Fitting a nanobody to a bacterial DUF4332 domain

This site poses a problem of mixed chemistry. On the target, a bacterial DUF4332 domain-containing protein, acidic and basic side chains crowd around a short loop with exposed backbone. A binder has to cover that surface while giving the polar groups partners to replace the water they lose.

The target sequence: MEQVEGIGPSYGEKLRAAEVTDTDTLLEIGCTQGGRQGLAQKTGIGESQILKWVTVVDLCRIKGVGEEYSELLECAGVDTVKELRNRNAENLTTKMAEVNEQKKLTRRTPSQKEVEDWVAQAKTLPPKVEY

The starting nanobody: QVQLVESGGGSVQAGGSLRLSCAASGSISSINLVGWFRQAPGKEREGVAALKWEYGDTYYANSVKGRFTVSLDNAKNTVYLQMNSLKPEDTALYYCAANVLGHHALFFSEGYNYWGQGTQVTVSA

Every structure and binding outcome here is computed, not measured. Residues are numbered sequentially along each chain, not by an antibody scheme. Each variant is built on and compared with the current lead, which at first is the starting nanobody.

Should we prioritize aspartate in place of Tyr55 and histidine in place of Asp57, both in the binder's CDR2 loop?

Result: No, predicted binding falls sharply. In the lead, Tyr55 hydrogen-bonds to the backbone of target Ala76 and rests against Gly77, Val78 and Arg87, while Asp57 forms a salt bridge with Arg87. The variant has no reliable docking position, and either swap could be responsible.

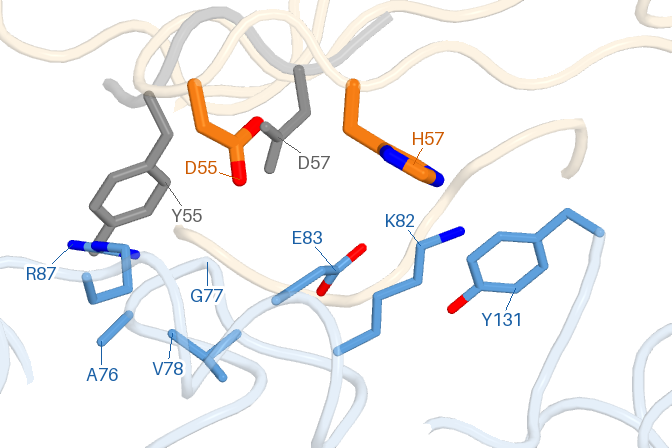
Aspartate for Tyr55 and histidine for Asp57 near target Ala76, Glu83 and Arg87, with old side chains gray, new ones orange and target residues blue. Dashes in these pictures mark polar contacts in a single prediction; the description keeps to bonds found in a majority of the models.

Could alanine in place of both His104 and Leu106, in CDR3, boost binding?

Result: Yes, the prediction improves, and this becomes the current lead. His104 lay against target Thr55, Glu74 and Asp79, hydrogen-bonding to the last; alanine only grazes Asp79. Ala106 keeps the leucine's contact with target Tyr131. Elsewhere, binder Tyr60 and Asn62 gain backbone hydrogen bonds to target Gln33, although Tyr55 loses Val78. Smaller side chains may let the loop settle more comfortably, but neither swap can be credited alone.

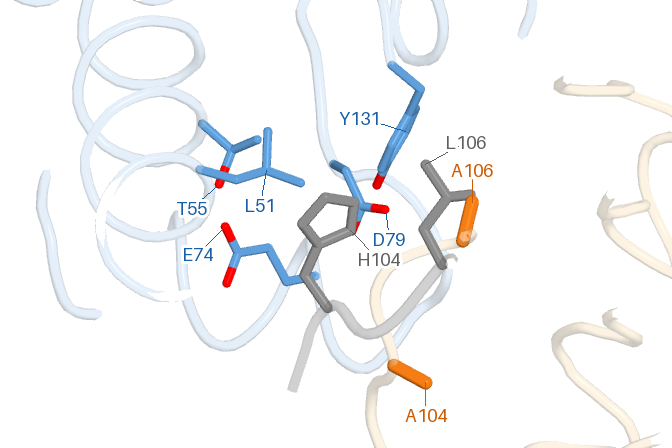
Alanines for His104 and Leu106, with target Thr55, Glu74, Asp79 and Tyr131.

Is the version with phenylalanine in place of Tyr59 in CDR2 and tyrosine in place of Leu101 in CDR3 a better binder?

Result: No, the two are predicted to be on par, and the lead stays. Phe59 still meets target Tyr131 but lacks the hydroxyl that bonded to Glu83. Tyr101 reaches target Ala76, Gly77 and Lys95, where leucine only brushed Gln102, and binder His103 loses its hydrogen bond to Asp79. Gains and losses may cancel.

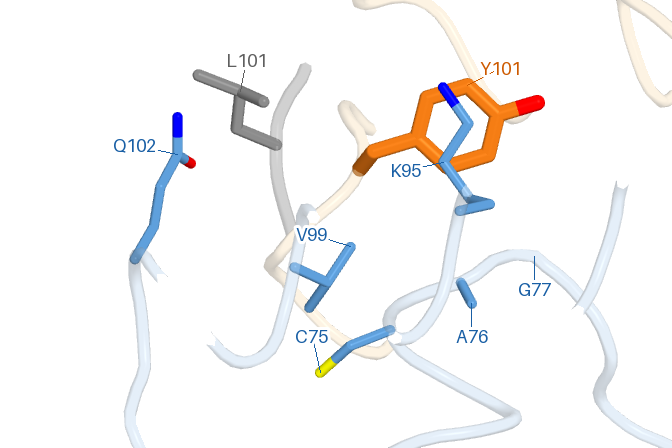
Tyrosine for Leu101, with target Ala76, Gly77, Lys95 and Gln102.

Does the binder gain or lose affinity with asparagine in place of Tyr55?

Result: It loses a great deal of predicted affinity. No convincing complex forms. Asparagine can hydrogen-bond, but it is probably too short to reach the backbone of target Ala76 and cover Gly77 and Arg87 as the ring does.

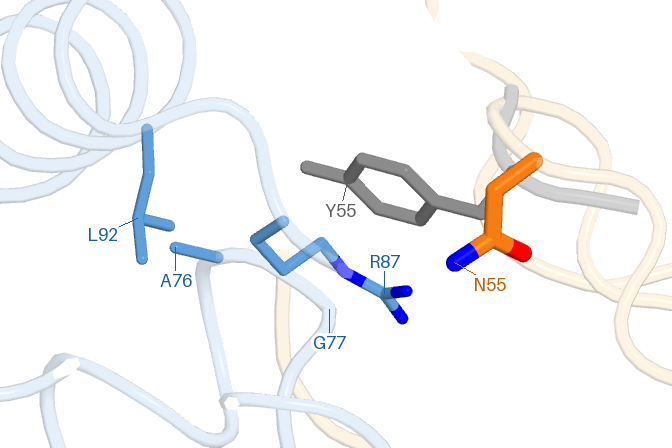
Asparagine for Tyr55, overlaid on the earlier design's pose beside target Ala76, Gly77 and Arg87.

True or false: threonine in place of Tyr59 weakens the binder.

Result: True, it is predicted to be much weaker, with no dependable binding position. Tyr59 bonds to target Glu83 and leans on Tyr131. Threonine keeps a hydroxyl but loses the ring, whereas the tolerated phenylalanine variant did the reverse, so the ring appears to matter more.

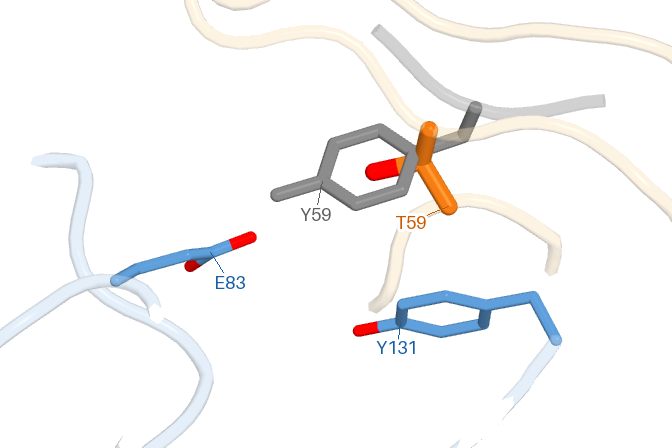
Threonine for Tyr59, with target Glu83 and Tyr131.

If we introduce leucine in place of Tyr55 and asparagine in place of Asp57, should we expect improvement?

Result: No, expect a steep decline. Leu55 touches target Asn86 and Arg87 but gives up Gly77 and the hydrogen bond to Ala76. Neutral Asn57 escapes the nearby negative charge of Glu83, yet loses the Arg87 salt bridge and finds no lasting partner. New hydrogen bonds from binder Asn32 to target Cys75 and Lys95 apparently cannot compensate.

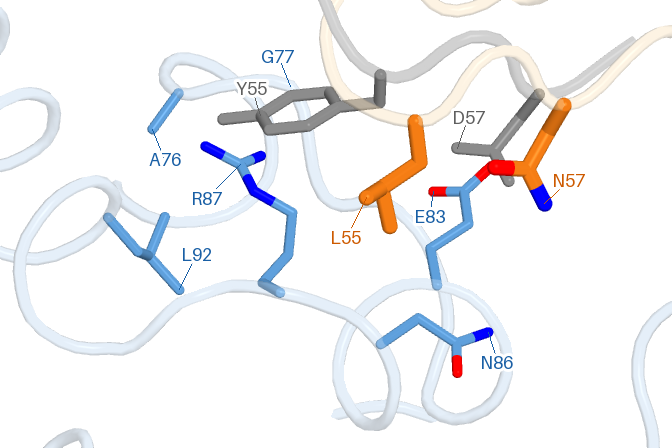
Leucine for Tyr55 and asparagine for Asp57, with target Ala76, Glu83, Asn86 and Arg87.

Is lysine in place of His103, in CDR3, worth prioritizing?

Result: No, modelled binding drops a long way. His103 sits against target Glu74 and Cys75 and hydrogen-bonds to Asp79. Lysine seems a natural match for acidic neighbors, but it leaves these partners, forming a salt bridge with target Glu71 and lying against the target's Lys52. The compact ring probably fits this spot better than a long charged chain.

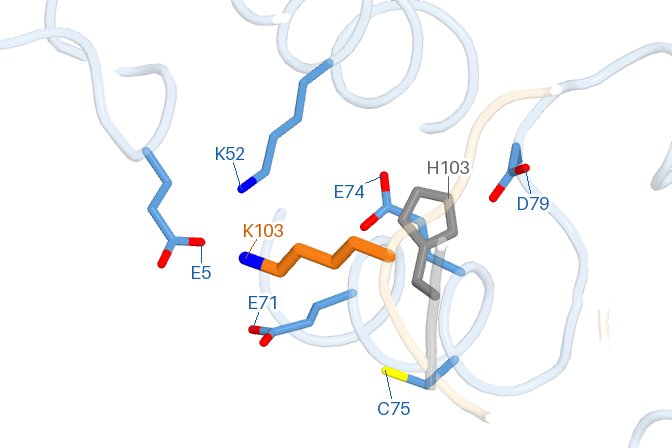
Lysine for His103, with target Lys52, Glu71, Glu74, Cys75 and Asp79.

Could glycine in place of Tyr59 strengthen binding?

Result: No, it is predicted to reduce binding greatly, and the complex becomes uncertain. Glycine offers no side chain to target Glu83 or Tyr131, which again suggests that this position needs an aromatic ring.

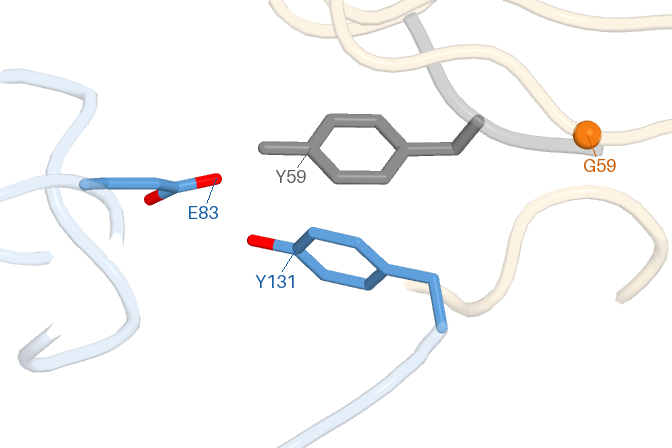
Glycine for Tyr59, with target Glu83 and Tyr131.

Does proline in place of both Leu101 and Phe108, in CDR3, make a better binder?

Result: No, it is a poorer one in the prediction. The binder shifts on the target. Phe108 covered target Glu47, Ser48 and Leu51, while proline reaches only Leu51. Pro101 meets Cys75 instead of skimming Gln102, and binder Gly102 gains backbone hydrogen bonds to target Lys52 and Glu74. Lost coverage or a stiffened loop could account for the decline.

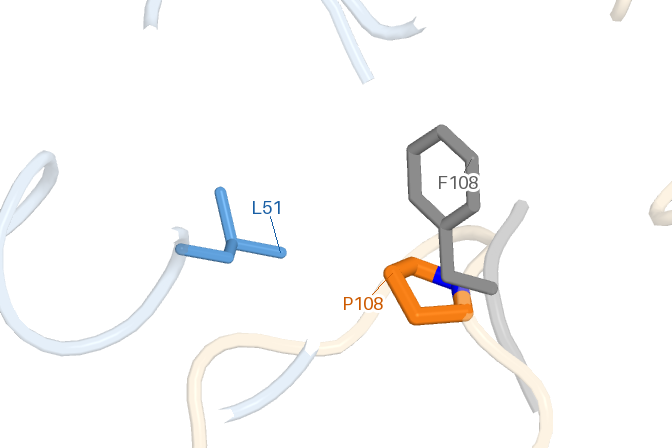
Proline for Phe108 beside target Leu51, with the old binder overlaid on the new pose.

Is affinity gained or lost with glutamine in place of Tyr55?

Result: Predicted affinity falls heavily, and no trustworthy pose emerges. Glutamine is longer than asparagine, but a flexible amide still seems a poor substitute for a flat ring spanning target Gly77 and Arg87 and bonding to Ala76.

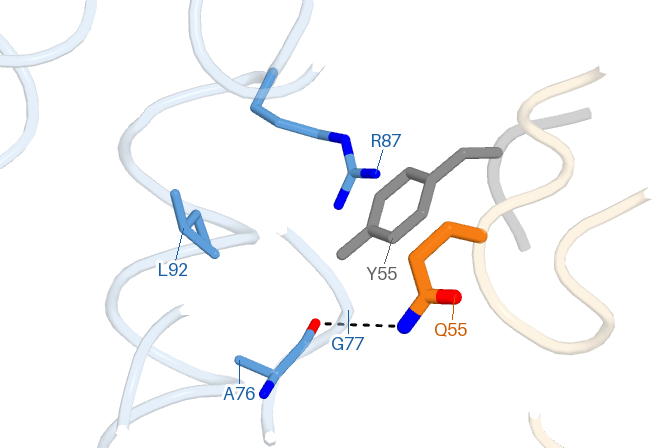
Glutamine for Tyr55, with target Ala76, Gly77 and Arg87.

True or false: glutamate in place of Tyr55, together with lysine in place of Phe108, weakens binding.

Result: True, by a wide computed margin. On paper, glutamate could pair with target Arg87 and lysine with Glu47, but the variant finds no credible position. Both swaps trade a ring that covers target surface for a charge that is costly to bury, and their effects cannot be separated.

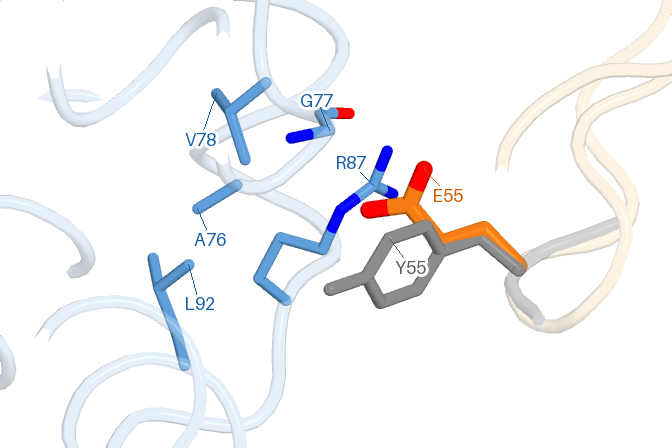
Glutamate for Tyr55, overlaid on the earlier design's pose beside target Ala76, Gly77 and Arg87.

Should we expect improvement from leucine in place of the binder's Lys52, in CDR2, and proline in place of Gly102, in CDR3?

Result: No, expect a large decline, with no well-defined complex. Binder Lys52 forms salt bridges with target Asp79 and Glu83 and hydrogen-bonds to the Gly77 backbone, none of which leucine's side chain can do. That is a plausible cause, although proline may also distort the loop where Gly102 skims target Glu74 and Cys75.

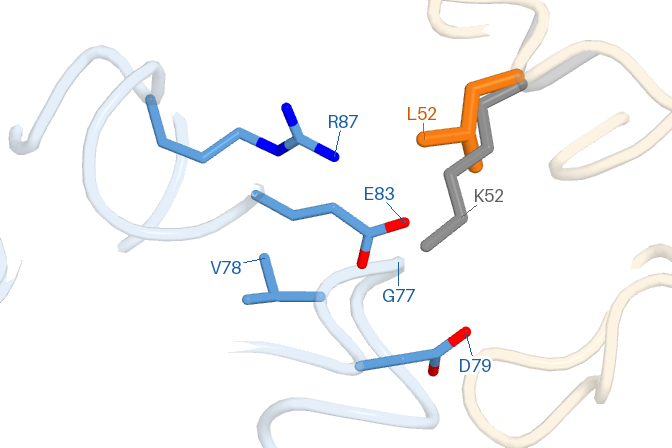
Leucine for binder Lys52, overlaid on the earlier design's pose beside target Gly77, Asp79 and Glu83.

Should tryptophan in place of Gly102 be a priority?

Result: No, predicted binding is far weaker, and the docking is unreliable. Glycine makes only glancing contact with target Glu74 and Cys75, but that need not mean there is a cavity to fill. The rigid double ring may simply be too bulky.

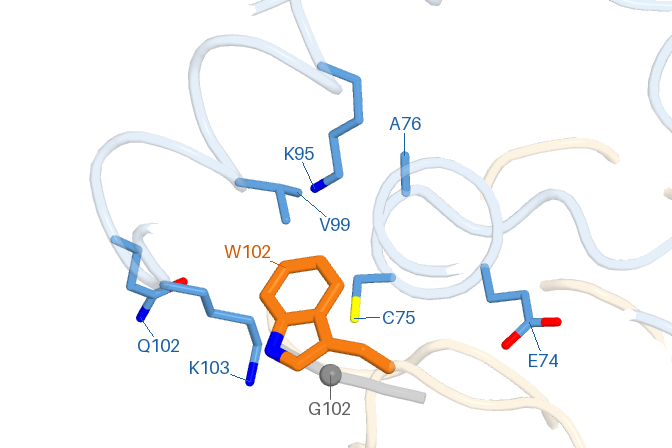
Tryptophan for Gly102, with target Glu74, Cys75, Lys95 and Val99.

Could tryptophan in place of Tyr55, with isoleucine in place of Phe108, boost binding?

Result: Yes, predicted binding rises, and both swaps enter the current lead. Trp55 keeps the hydrogen bond to target Ala76 and the contacts with Gly77 and Arg87, and extends to Val78, Asn91, Leu92 and Lys95. Ile108 covers Glu47, Ser48 and Leu51, as phenylalanine did. Binder Glu54 gains a salt bridge with Lys95 and Asn32 bonds to the Cys75 backbone, while the bonds to Gln33 disappear. The broader ring is a likely contributor, though no variant isolates it.

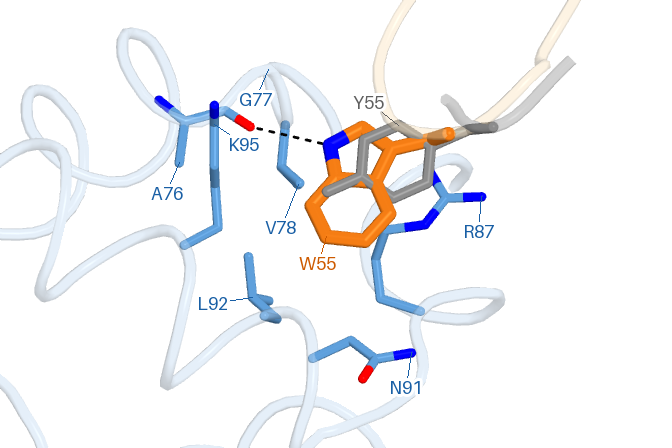
Tryptophan for Tyr55, with target Ala76, Gly77, Val78, Arg87, Asn91, Leu92 and Lys95.

Is the binder better with glutamine in place of Gly102?

Result: Yes, it is the better binder as modelled, and becomes the current lead. Like glycine, glutamine only brushes target Glu74 and Cys75, so its own contacts do not explain the gain. Neighboring His103 picks up Glu74 while losing target Thr55 and a hydrogen bond to the target's Lys52 backbone. A flexible side chain may adjust the loop without tryptophan's bulk.

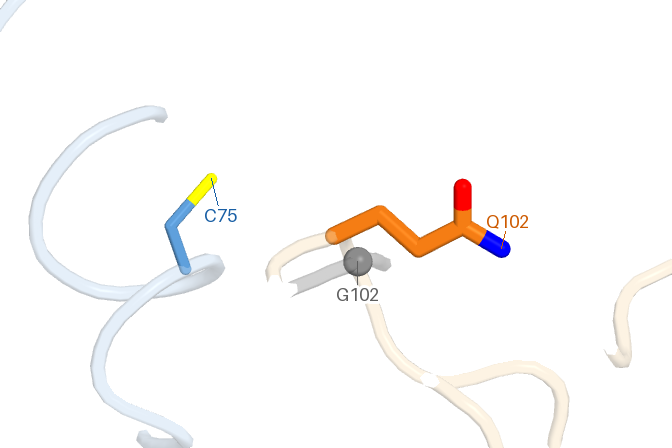
Glutamine for Gly102, beside target Cys75.

Does affinity rise or fall with lysine in place of His103 and leucine in place of Ala105, both in CDR3?

Result: It falls in the prediction, and the lead stays. Lys103 forms a salt bridge with target Glu74 but drops histidine's contact with the target's Lys52. Where alanine hardly reached target Leu51, Leu105 meets Leu51, Lys52, Thr55, Asp79 and Tyr131. However, binder Glu54 loses its salt bridge with Lys95, and Trp55 loses Val78. Extra contact in CDR3 may come at CDR2's expense, and lysine at 103 was already unfavorable alone.

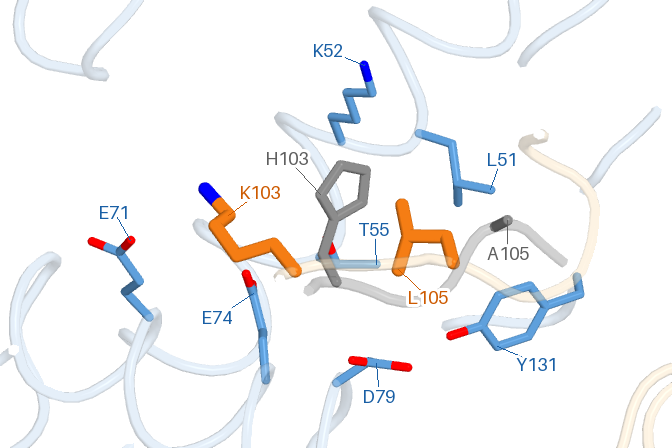
Lysine for His103 and leucine for Ala105, with target Leu51, Lys52, Glu74, Asp79 and Tyr131.

True or false: tyrosine in place of Phe107, in CDR3, makes a weaker binder.

Result: True, it is predicted to be far weaker. Either ring rests against target Tyr131. Binder Ser30 gains a hydrogen bond to target Gln102, but Ala104 loses its backbone bond to Asp79 and Trp55 loses Val78. The added hydroxyl may nudge the binder out of place, though these changes hardly explain so large a drop.

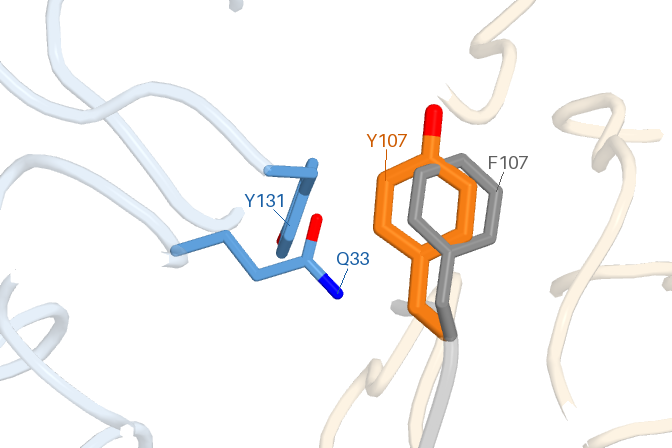
Tyrosine for Phe107, with target Gln33 and Tyr131.

The best design overall carries tryptophan in place of Tyr55, glutamine in place of Gly102, alanines in place of His104 and Leu106, and isoleucine in place of Phe108. It is predicted to bind far better than the starting nanobody, with a confidently modelled interface.

Its sequence: QVQLVESGGGSVQAGGSLRLSCAASGSISSINLVGWFRQAPGKEREGVAALKWEWGDTYYANSVKGRFTVSLDNAKNTVYLQMNSLKPEDTALYYCAANVLQHAAAFISEGYNYWGQGTQVTVSA

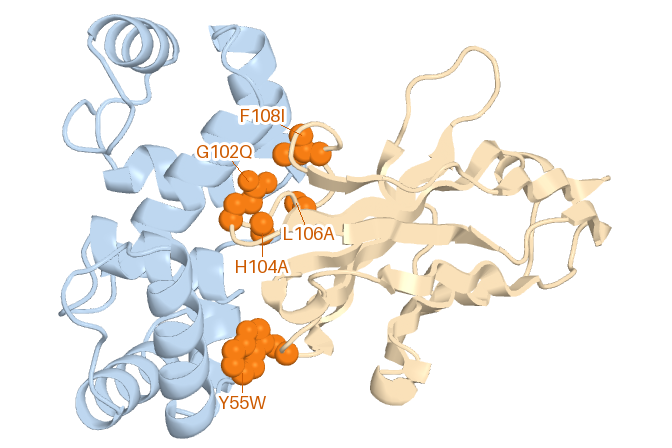
The final complex, with the target pale blue, the binder pale orange and the side chains that differ from the start as orange spheres.

For this target, the predictions favor a CDR2 built around aromatic rings and matched charges. Binder position 55 wants a broad ring that can donate a hydrogen bond to the target's Ala76 backbone, with tryptophan covering the most surface. Position 59 wants a ring against target Tyr131. Around them, the best design pairs binder Lys52 with target Asp79 and Glu83, Asp57 with Arg87, and Glu54 with Lys95, although none of these charges was swapped alone.

In CDR3, the predictions favor glutamine at 102, histidine at 103, small side chains at 104 and 106, phenylalanine at 107, and a sizeable nonpolar residue at 108 against target Glu47, Ser48 and Leu51. They argue against non-aromatic residues at 55 or 59, tryptophan at 102, lysine at 103 and a hydroxyl on the ring at 107. Variants that add prolines to this loop or remove the binder's Lys52 also fare poorly, though only paired swaps were tried.